Scientist: The target is a DUF4254 domain-containing protein from Rhodococcus: MHESTLTVHLRAVLQLTQTQIQILAARRERTADPVRLREIADDLEHALGYRDALEQALQDGGAPAERPSARASRLSRCVEQIATSGDGRRVAVLERVLHEQLVDRTRALARLTAAGDHRPVHYWARRYLAHCRSLGEPQPAGGDEPWSVRSR

The starting minibinder is: MDDPLKDILIFLIEDLIEEAYKFGSPIDYSEVLNQLKFLFEVVKKYAPDEGDFDTEMKKLIKYLEKKEKIYEKILFDFKKKKKKKK

Modelled complex:
Amino acid sequence: MHESTLTVHLRAVLQLTQTQIQILAARRERTADPVRLREIADDLEHALGYRDALEQALQDGGAPAERPSARASRLSRCVEQIATSGDGRRVAVLERVLHEQLVDRTRALARLTAAGDHRPVHYWARRYLAHCRSLGEPQPAGGDEPWSVRSR
Amino acid sequence: MDDPLKDILIFLIEDLIEEAYKFGSPIDYSEVLNQLKFLFEVVKKYAPDEGDFDTEMKKLIKYLEKKEKIYEKILFDFKKKKKKKK
Repeated sequence: MHESTLTVHLRAVLQLTQTQIQILAARRERTADPVRLREIADDLEHALGYRDALEQALQDGGAPAERPSARASRLSRCVEQIATSGDGRRVAVLERVLHEQLVDRTRALARLTAAGDHRPVHYWARRYLAHCRSLGEPQPAGGDEPWSVRSR
Repeated sequence: MDDPLKDILIFLIEDLIEEAYKFGSPIDYSEVLNQLKFLFEVVKKYAPDEGDFDTEMKKLIKYLEKKEKIYEKILFDFKKKKKKKK
């Protein structure tokens, strides 16, 4: 059975959000600066709320979140290896790639859910994007040059 | 030995490609092509000068270039199908 466009987007964003949560948890364990810990907690609050809304939308649509596959478990182990490695350059690349993909896909999801029965997803998608803007992070728009990972 | 960052980036790219096959539309293929170009630029900026990291990222760059060509061909074939309908 072919999944709907919305269901495919929900699953993709959920996987990216779960990966973000994994990285943020690892950063929290390695961070002593109280200002940085507060920022991580704020990022986690947004990611966890977004994850919960995505999971609920998938369940409501009769397409519950996929159980971990061998492929997904391998991804999680690779992410953990980098997040705990002490290699700041690899962590920065991973964080930038994940951020840009989440922003792009979240913008698409916000458009797909603007008119409908997916109000919690629409709310958390917009809240996530507003959180990114309040941090001063660059957000590539369609047609703009992709952001450089040099901007942190 | 494989670089876990390379494995993650390939994983993300393969998911994008799989989505395009599920959708099967020129708009979805254009979105995949844009994301491939973005990931290519990220890899180029972070991998230019360091030993094992640079070597693995050069391999990834070749892989991305190959995938871009495949997707450009898919889009070309879609345009060819539209011309036949006229």

Colleague: All structures and outcomes here are predictions, with no measured affinities behind them.

Scientist: What do binder edits E19→R, Q35→H and F38→M do?

Colleague: The variant comes out behind the starting design, our template, in the prediction. E19 pairs with target R105, Q35 hydrogen-bonds to target D104, and F38 rests against target E100. The variant cannot be placed reliably, but arginine facing arginine could be repulsive.

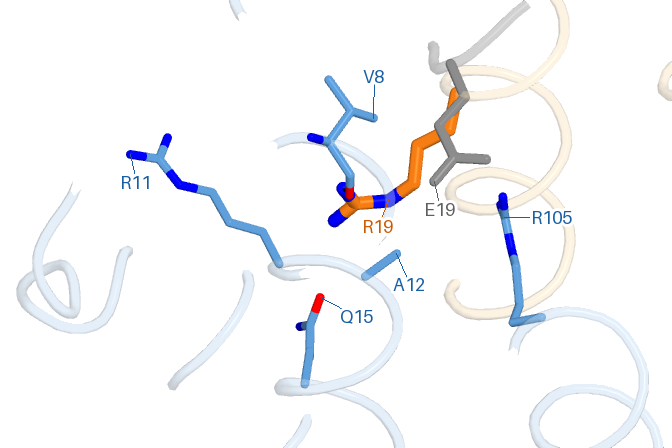
E19→R near target Q15 and R105, with the old side chain gray, the new one orange and target residues blue, as in all close-ups. Only one of the repeated predictions is pictured each time, with dashes for its possible hydrogen bonds; the description keeps to bonds found in a majority of the models.

Scientist: And L5→K with L39→I?

Colleague: Far behind, with an uncertain binding position. In the template, L5 on the first helix meets target I82 and V93, while L39 on the second meets target V97. Putting a charged lysine among hydrophobic side chains may be costly.

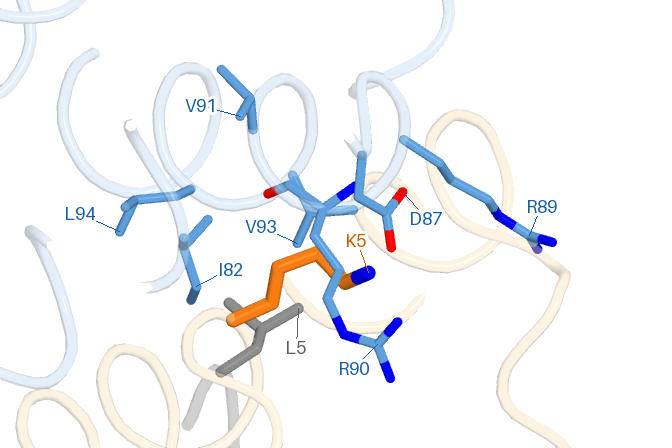
L5→K overlaid on the template's pose, near target I82, V93 and L94.

Scientist: How about D3→E, F11→L, E14→L and K45→Y?

Colleague: The prediction puts that far behind. Template D3 forms a salt bridge with target R90, and F11 lies against target Q15, R71 and L75; binder E14 and K45 make only glancing contact. Leucine offers less surface than phenylalanine, but the new contacts are too uncertain to assign blame.

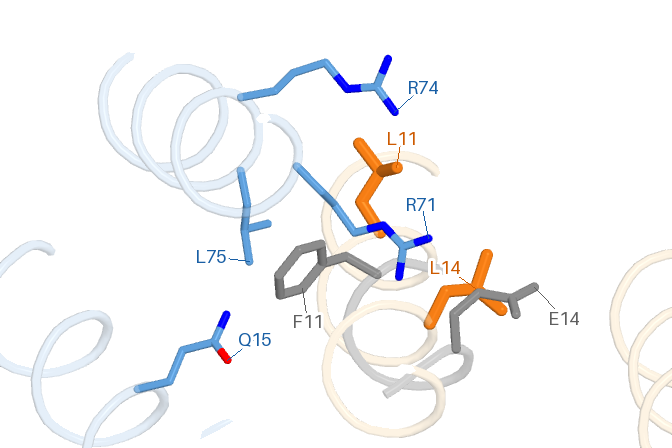
F11→L and E14→L near target Q15, R71 and L75.

Scientist: What about F38→L, E50→P and F53→L?

Colleague: It falls behind, without a dependable placement. Only binder F38 had a consistent contact, with target E100. Losing that ring could matter, as could reshaping the binder loop holding the other edits.

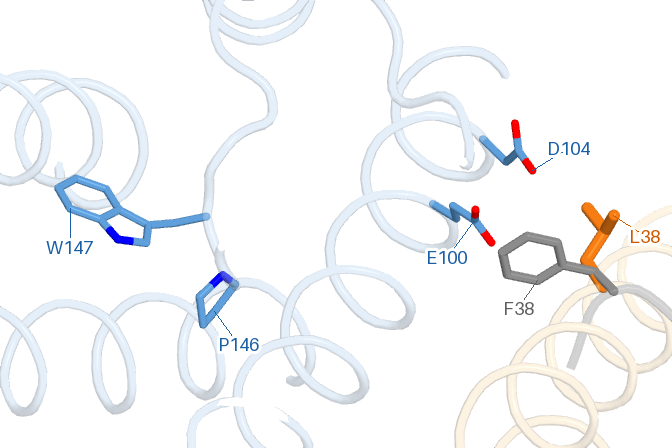
F38→L near target E100 and D104.

Scientist: Suppose we combine L5→Y and E19→R.

Colleague: That comes out behind, and its fit is unresolved. Tyrosine brings bulk and a hydroxyl toward target I82 and V93, while arginine removes the negative charge facing target R105. Either might hurt.

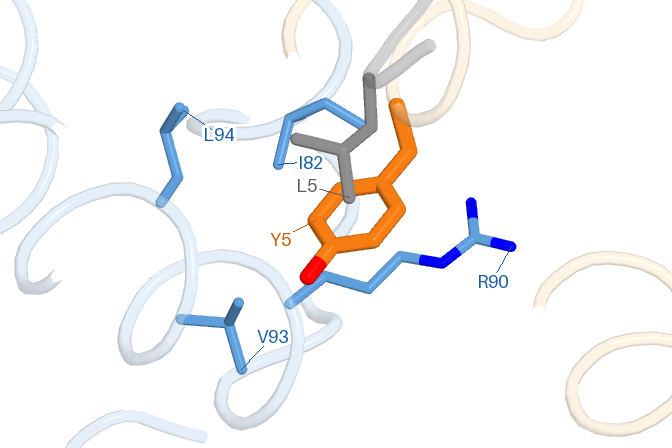
L5→Y near target I82, R90 and V93.

Scientist: And L5→F, F11→M, E14→R and Y46→F?

Colleague: Behind in the prediction, with no trustworthy arrangement. Binder L5 and Y46 both touch target V93, and F11 covers target L75. The replacements there are hydrophobic, so shape may matter, though the added arginine could also repel target R71.

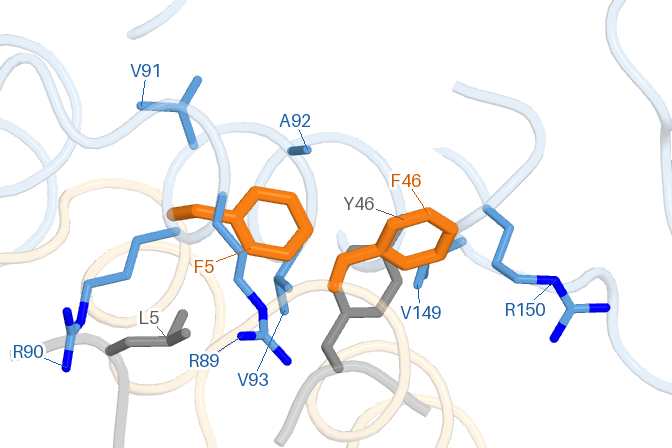
Y46→F and L5→F overlaid on the template's pose, near target R89, R90 and V93.

Scientist: What happens with L9→P and L12→E?

Colleague: The variant lands far behind. Binder L9 contacts target V97, and L12 grazes target L16, V97 and Q101. The new placement is unreliable, but proline could disrupt the first helix, and glutamate adds charge to a largely hydrophobic face.

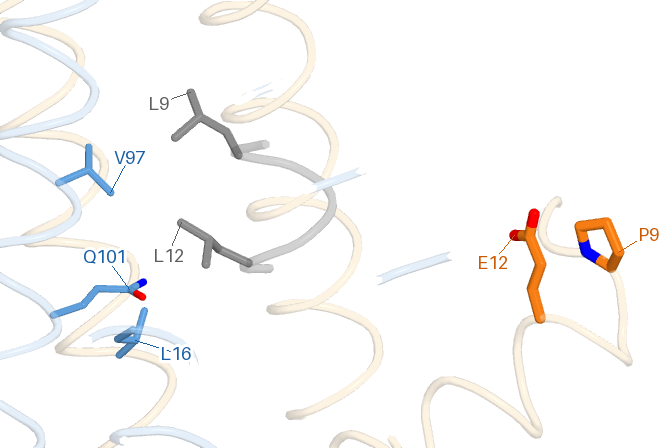
L12→E and L9→P overlaid on the template's pose, near target L16, V97 and Q101.

Scientist: And D15→R with L39→E?

Colleague: This one trails the template, with its position undetermined. Binder D15 paired with target R71, and L39 touched target V97. Like charges at the former site and a carboxylate beside valine at the latter are both plausible penalties.

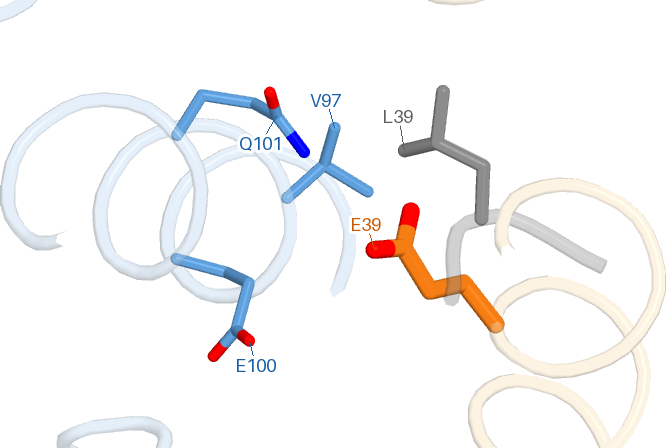
L39→E near target V97, E100 and Q101.

Scientist: What about I8→V, S25→R, I27→S and E31→K?

Colleague: It comes out far ahead in the prediction and becomes the template. Binder I8 touched target L75, C78, V79 and L94; the smaller valine meets L75, C78 and I82. The other edited residues make no consistent target contact here, and binder Q35 and V42 lose contacts with target D104 and V97, respectively. That doesn't explain the gain, and no single edit can take credit.

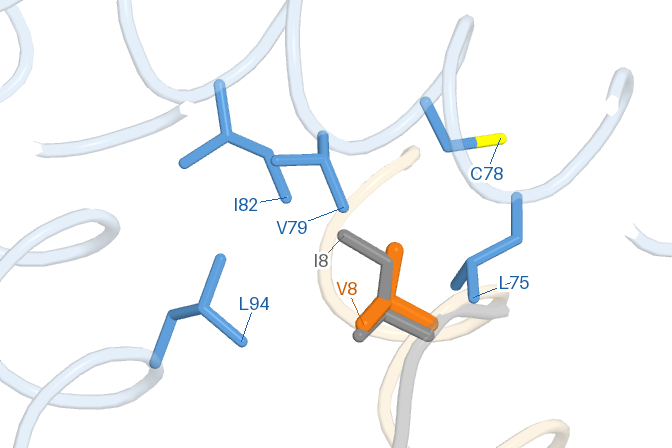
I8→V among target L75, C78, V79 and I82.

Scientist: From there, how do F11→L and V42→Q fare?

Colleague: They drop far behind. Leucine keeps target R71 and L75, trading target Q15 for R74. Binder V42 sat against target V93 and R96, whereas glutamine only skims V93 and V97. Poorer hydrophobic coverage may outweigh a new salt bridge between binder E14 and target R71.

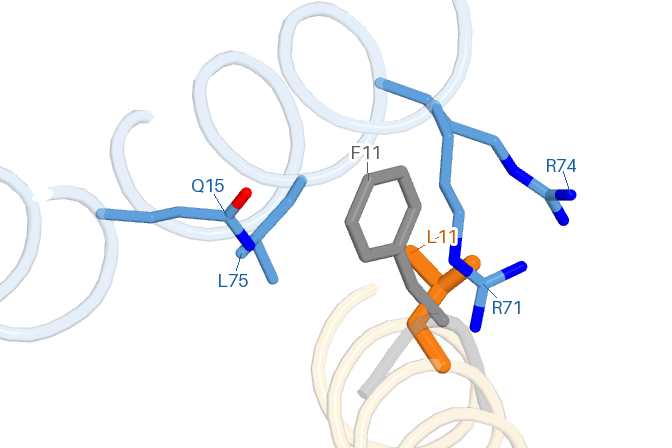
F11→L near target Q15, R71, R74 and L75.

Scientist: And L5→M with V42→F?

Colleague: Far behind in the prediction. Methionine keeps leucine's target partners, I82, R90, V93 and L94, and phenylalanine keeps valine's. Binder Y46 loses target R89, but the contacts hardly explain so large a drop.

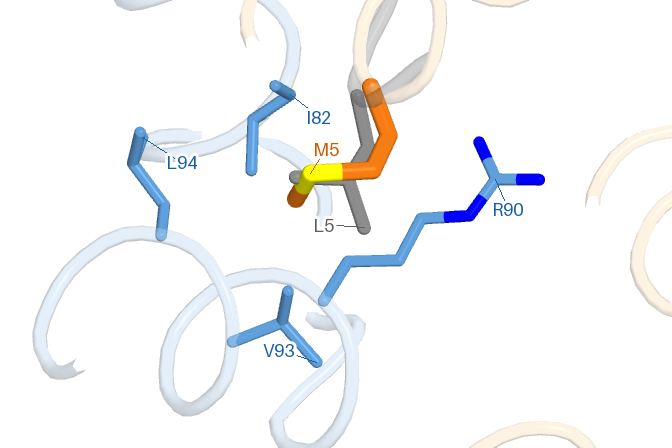
L5→M among target I82, R90, V93 and L94.

Scientist: What do L12→I and E41→D change?

Colleague: The result is about level, so the template stays. Isoleucine firms up leucine's light contact with target Q101, and binder Q35 gains a hydrogen bond there. Binder position 41 has no consistent target partner either way.

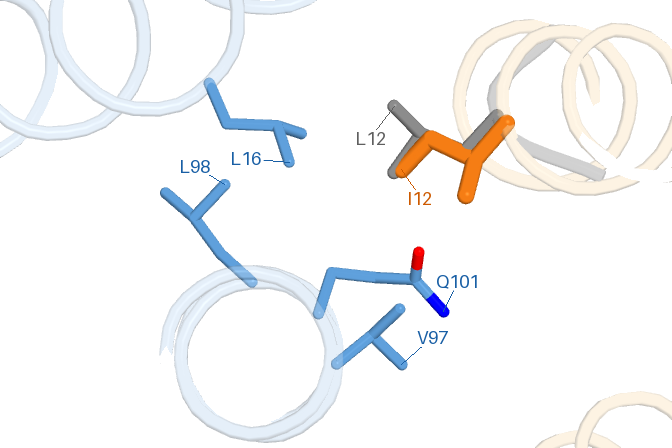
L12→I near target L16, V97 and Q101.

Scientist: And L12→F with L39→V?

Colleague: This pair comes out ahead and is carried forward. Where binder L12 only brushed the target, phenylalanine nestles against target L16, L94 and Q101. Valine keeps leucine's contact with target V97, though binder Y46 loses target R89. The ring plausibly fills spare room, but the edits aren't separated.

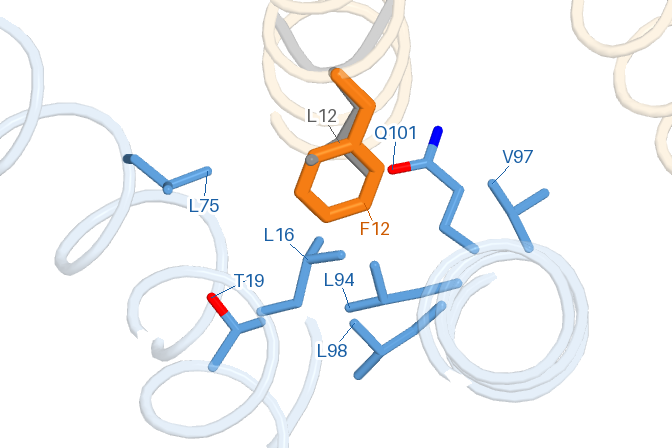
L12→F among target L16, L94, L98 and Q101.

Scientist: How about E18→D and E19→D?

Colleague: Roughly level in the prediction, so neither is kept. Binder D19 loses glutamate's contact with target V8 but retains the salt bridge to target R105, suggesting charge matters more than length. Binder position 18 stays unengaged, and other contacts shift both ways.

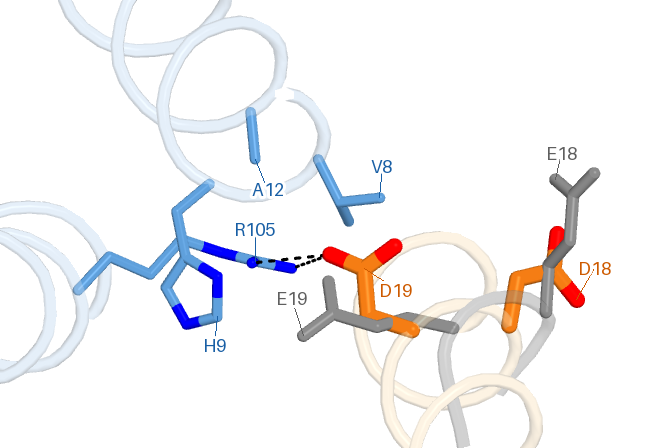
E19→D and E18→D near target V8 and R105.

Scientist: What about F38→W and V39→L?

Colleague: That falls far behind. Tryptophan still meets target R96, V97 and E100, and leucine still meets V97. However, binder F12, V42 and D54 lose contacts with target Q101, V93 and R90, respectively. The combined bulk may nudge the binder out of position.

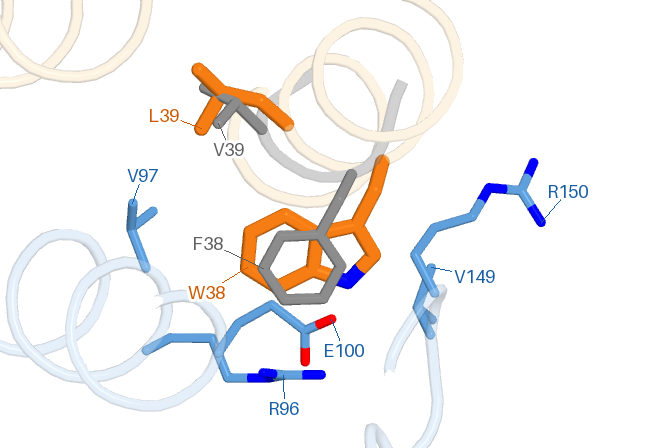
F38→W and V39→L near target R96, V97 and E100.

Scientist: And E14→Y, L16→Q and Y46→M?

Colleague: The prediction places it far behind. Binder Y46 touched target V93 and W147; methionine meets A92 and V93 instead. Binder Y14 loses glutamate's faint contact with target R71, while Q16, like leucine, only grazes the target. The binder D54 salt bridge to target R90 also goes. Losing the ring against W147 may contribute.

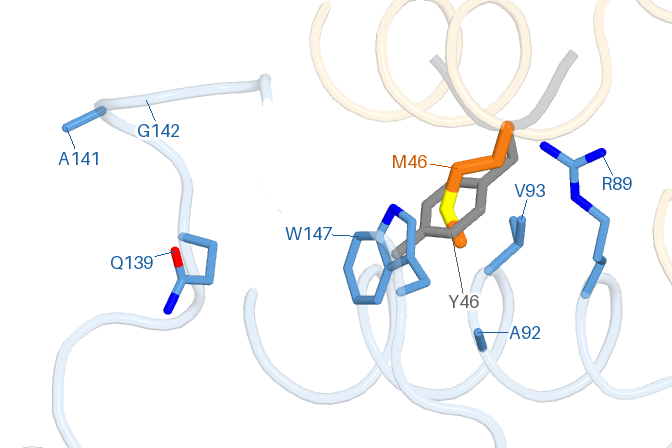
Y46→M near target A92, V93 and W147.

Scientist: What do D15→N, N34→Y and Q35→H give?

Colleague: A variant that comes out ahead and becomes the template. Binder N15 exchanges aspartate's salt bridge for hydrogen bonds to target Q15 and R71. Binder position 34, previously unengaged, now lies against target E100 and hydrogen-bonds to it. Where glutamine made only light contact, binder H35 meets target E100, Q101 and D104, hydrogen-bonding to D104. Polar rings may suit this patch, though Q35→H also appeared in a variant that fell behind, so context matters.

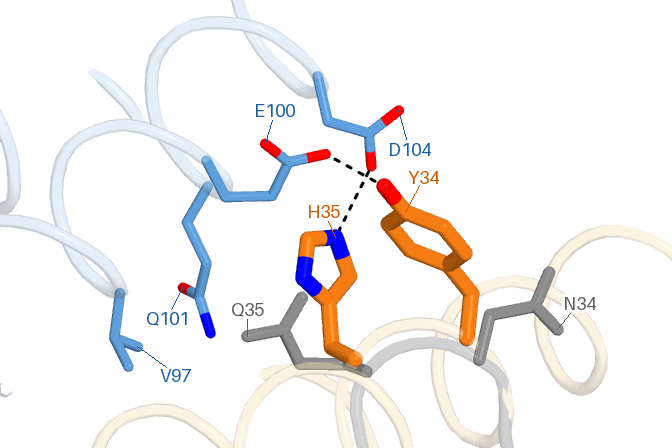
Q35→H and N34→Y near target E100, Q101 and D104.

Scientist: And D7→I, F23→L and V39→M?

Colleague: About even, leaving the template unchanged. Binder I7 sits more firmly against target C78 than aspartate did, L23 retains target T5 and V8, and M39 retains target V97. These sites seem to tolerate hydrophobic substitutions, at least together.

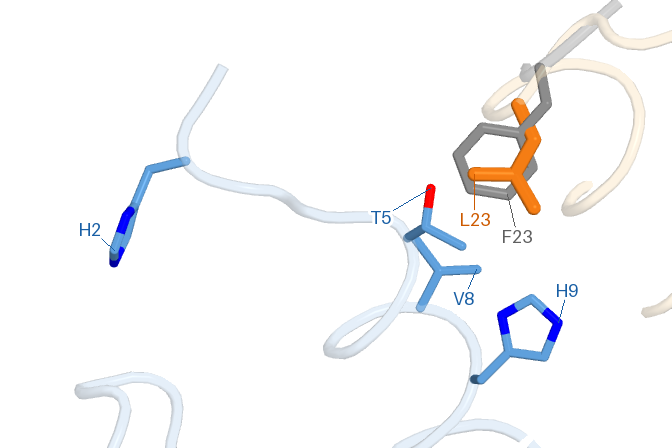
F23→L near target T5 and V8.

Scientist: What about P4→V, L9→I, F11→V and F12→V?

Colleague: It comes out behind in the prediction. Binder V4 keeps proline's contacts, but I9 loses target V97 and V11 loses target Q15. Binder V12 only skims the pocket where phenylalanine met target L16, L94, L98 and Q101. The smaller side chains probably leave gaps.

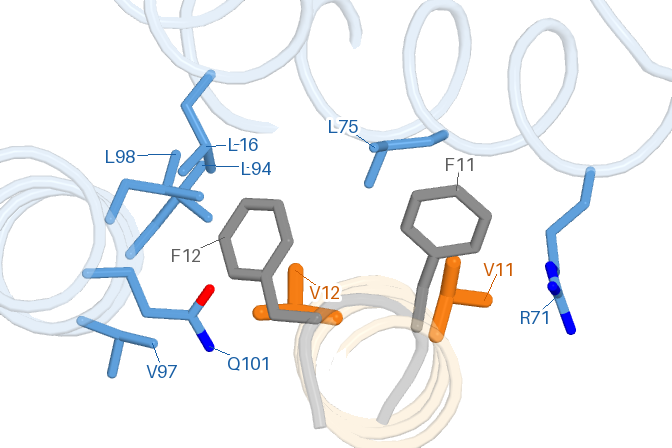
F12→V and F11→V near target L16, L75, L94 and Q101.

Scientist: Which design is best overall?

Colleague: The one carrying I8→V, L12→F, D15→N, S25→R, I27→S, E31→K, N34→Y, Q35→H and L39→V. It has a confidently modelled interface and is far ahead of the start in the prediction: MDDPLKDVLIFFIENLIEEAYKFGRPSDYSKVLYHLKFVFEVVKKYAPDEGDFDTEMKKLIKYLEKKEKIYEKILFDFKKKKKKKK

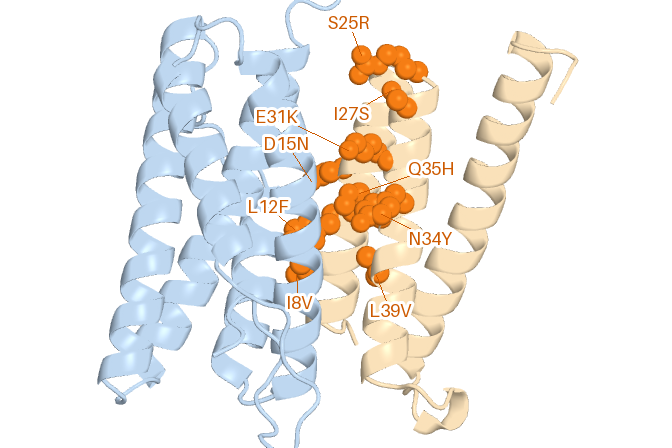
The final complex, with the target pale blue, the binder pale orange and side chains differing from the start as orange spheres.

Scientist: So what does this target want from a binder?

Colleague: The predictions favor well-fitted hydrophobic side chains against target L75, C78, I82, V93, L94 and V97. On the binder, that means P4, L5, L9, compact valines at 8, 39 and 42, and aromatic rings at 11, 12, 38 and 46.

Around that core, they favor acidic binder residues at 3 and 54 for target R90, and at 19 for target R105. Binder N15 hydrogen-bonds to target Q15 and R71, while binder K31, Y34 and H35 complement the acidic target residues E100 and D104.

They disfavor charge in the hydrophobic core, arginine facing target arginines, proline midway along the first helix, smaller residues at binder 11, and extra bulk at binder 5, 38 or 42. Because every variant combines edits, these preferences remain inferences.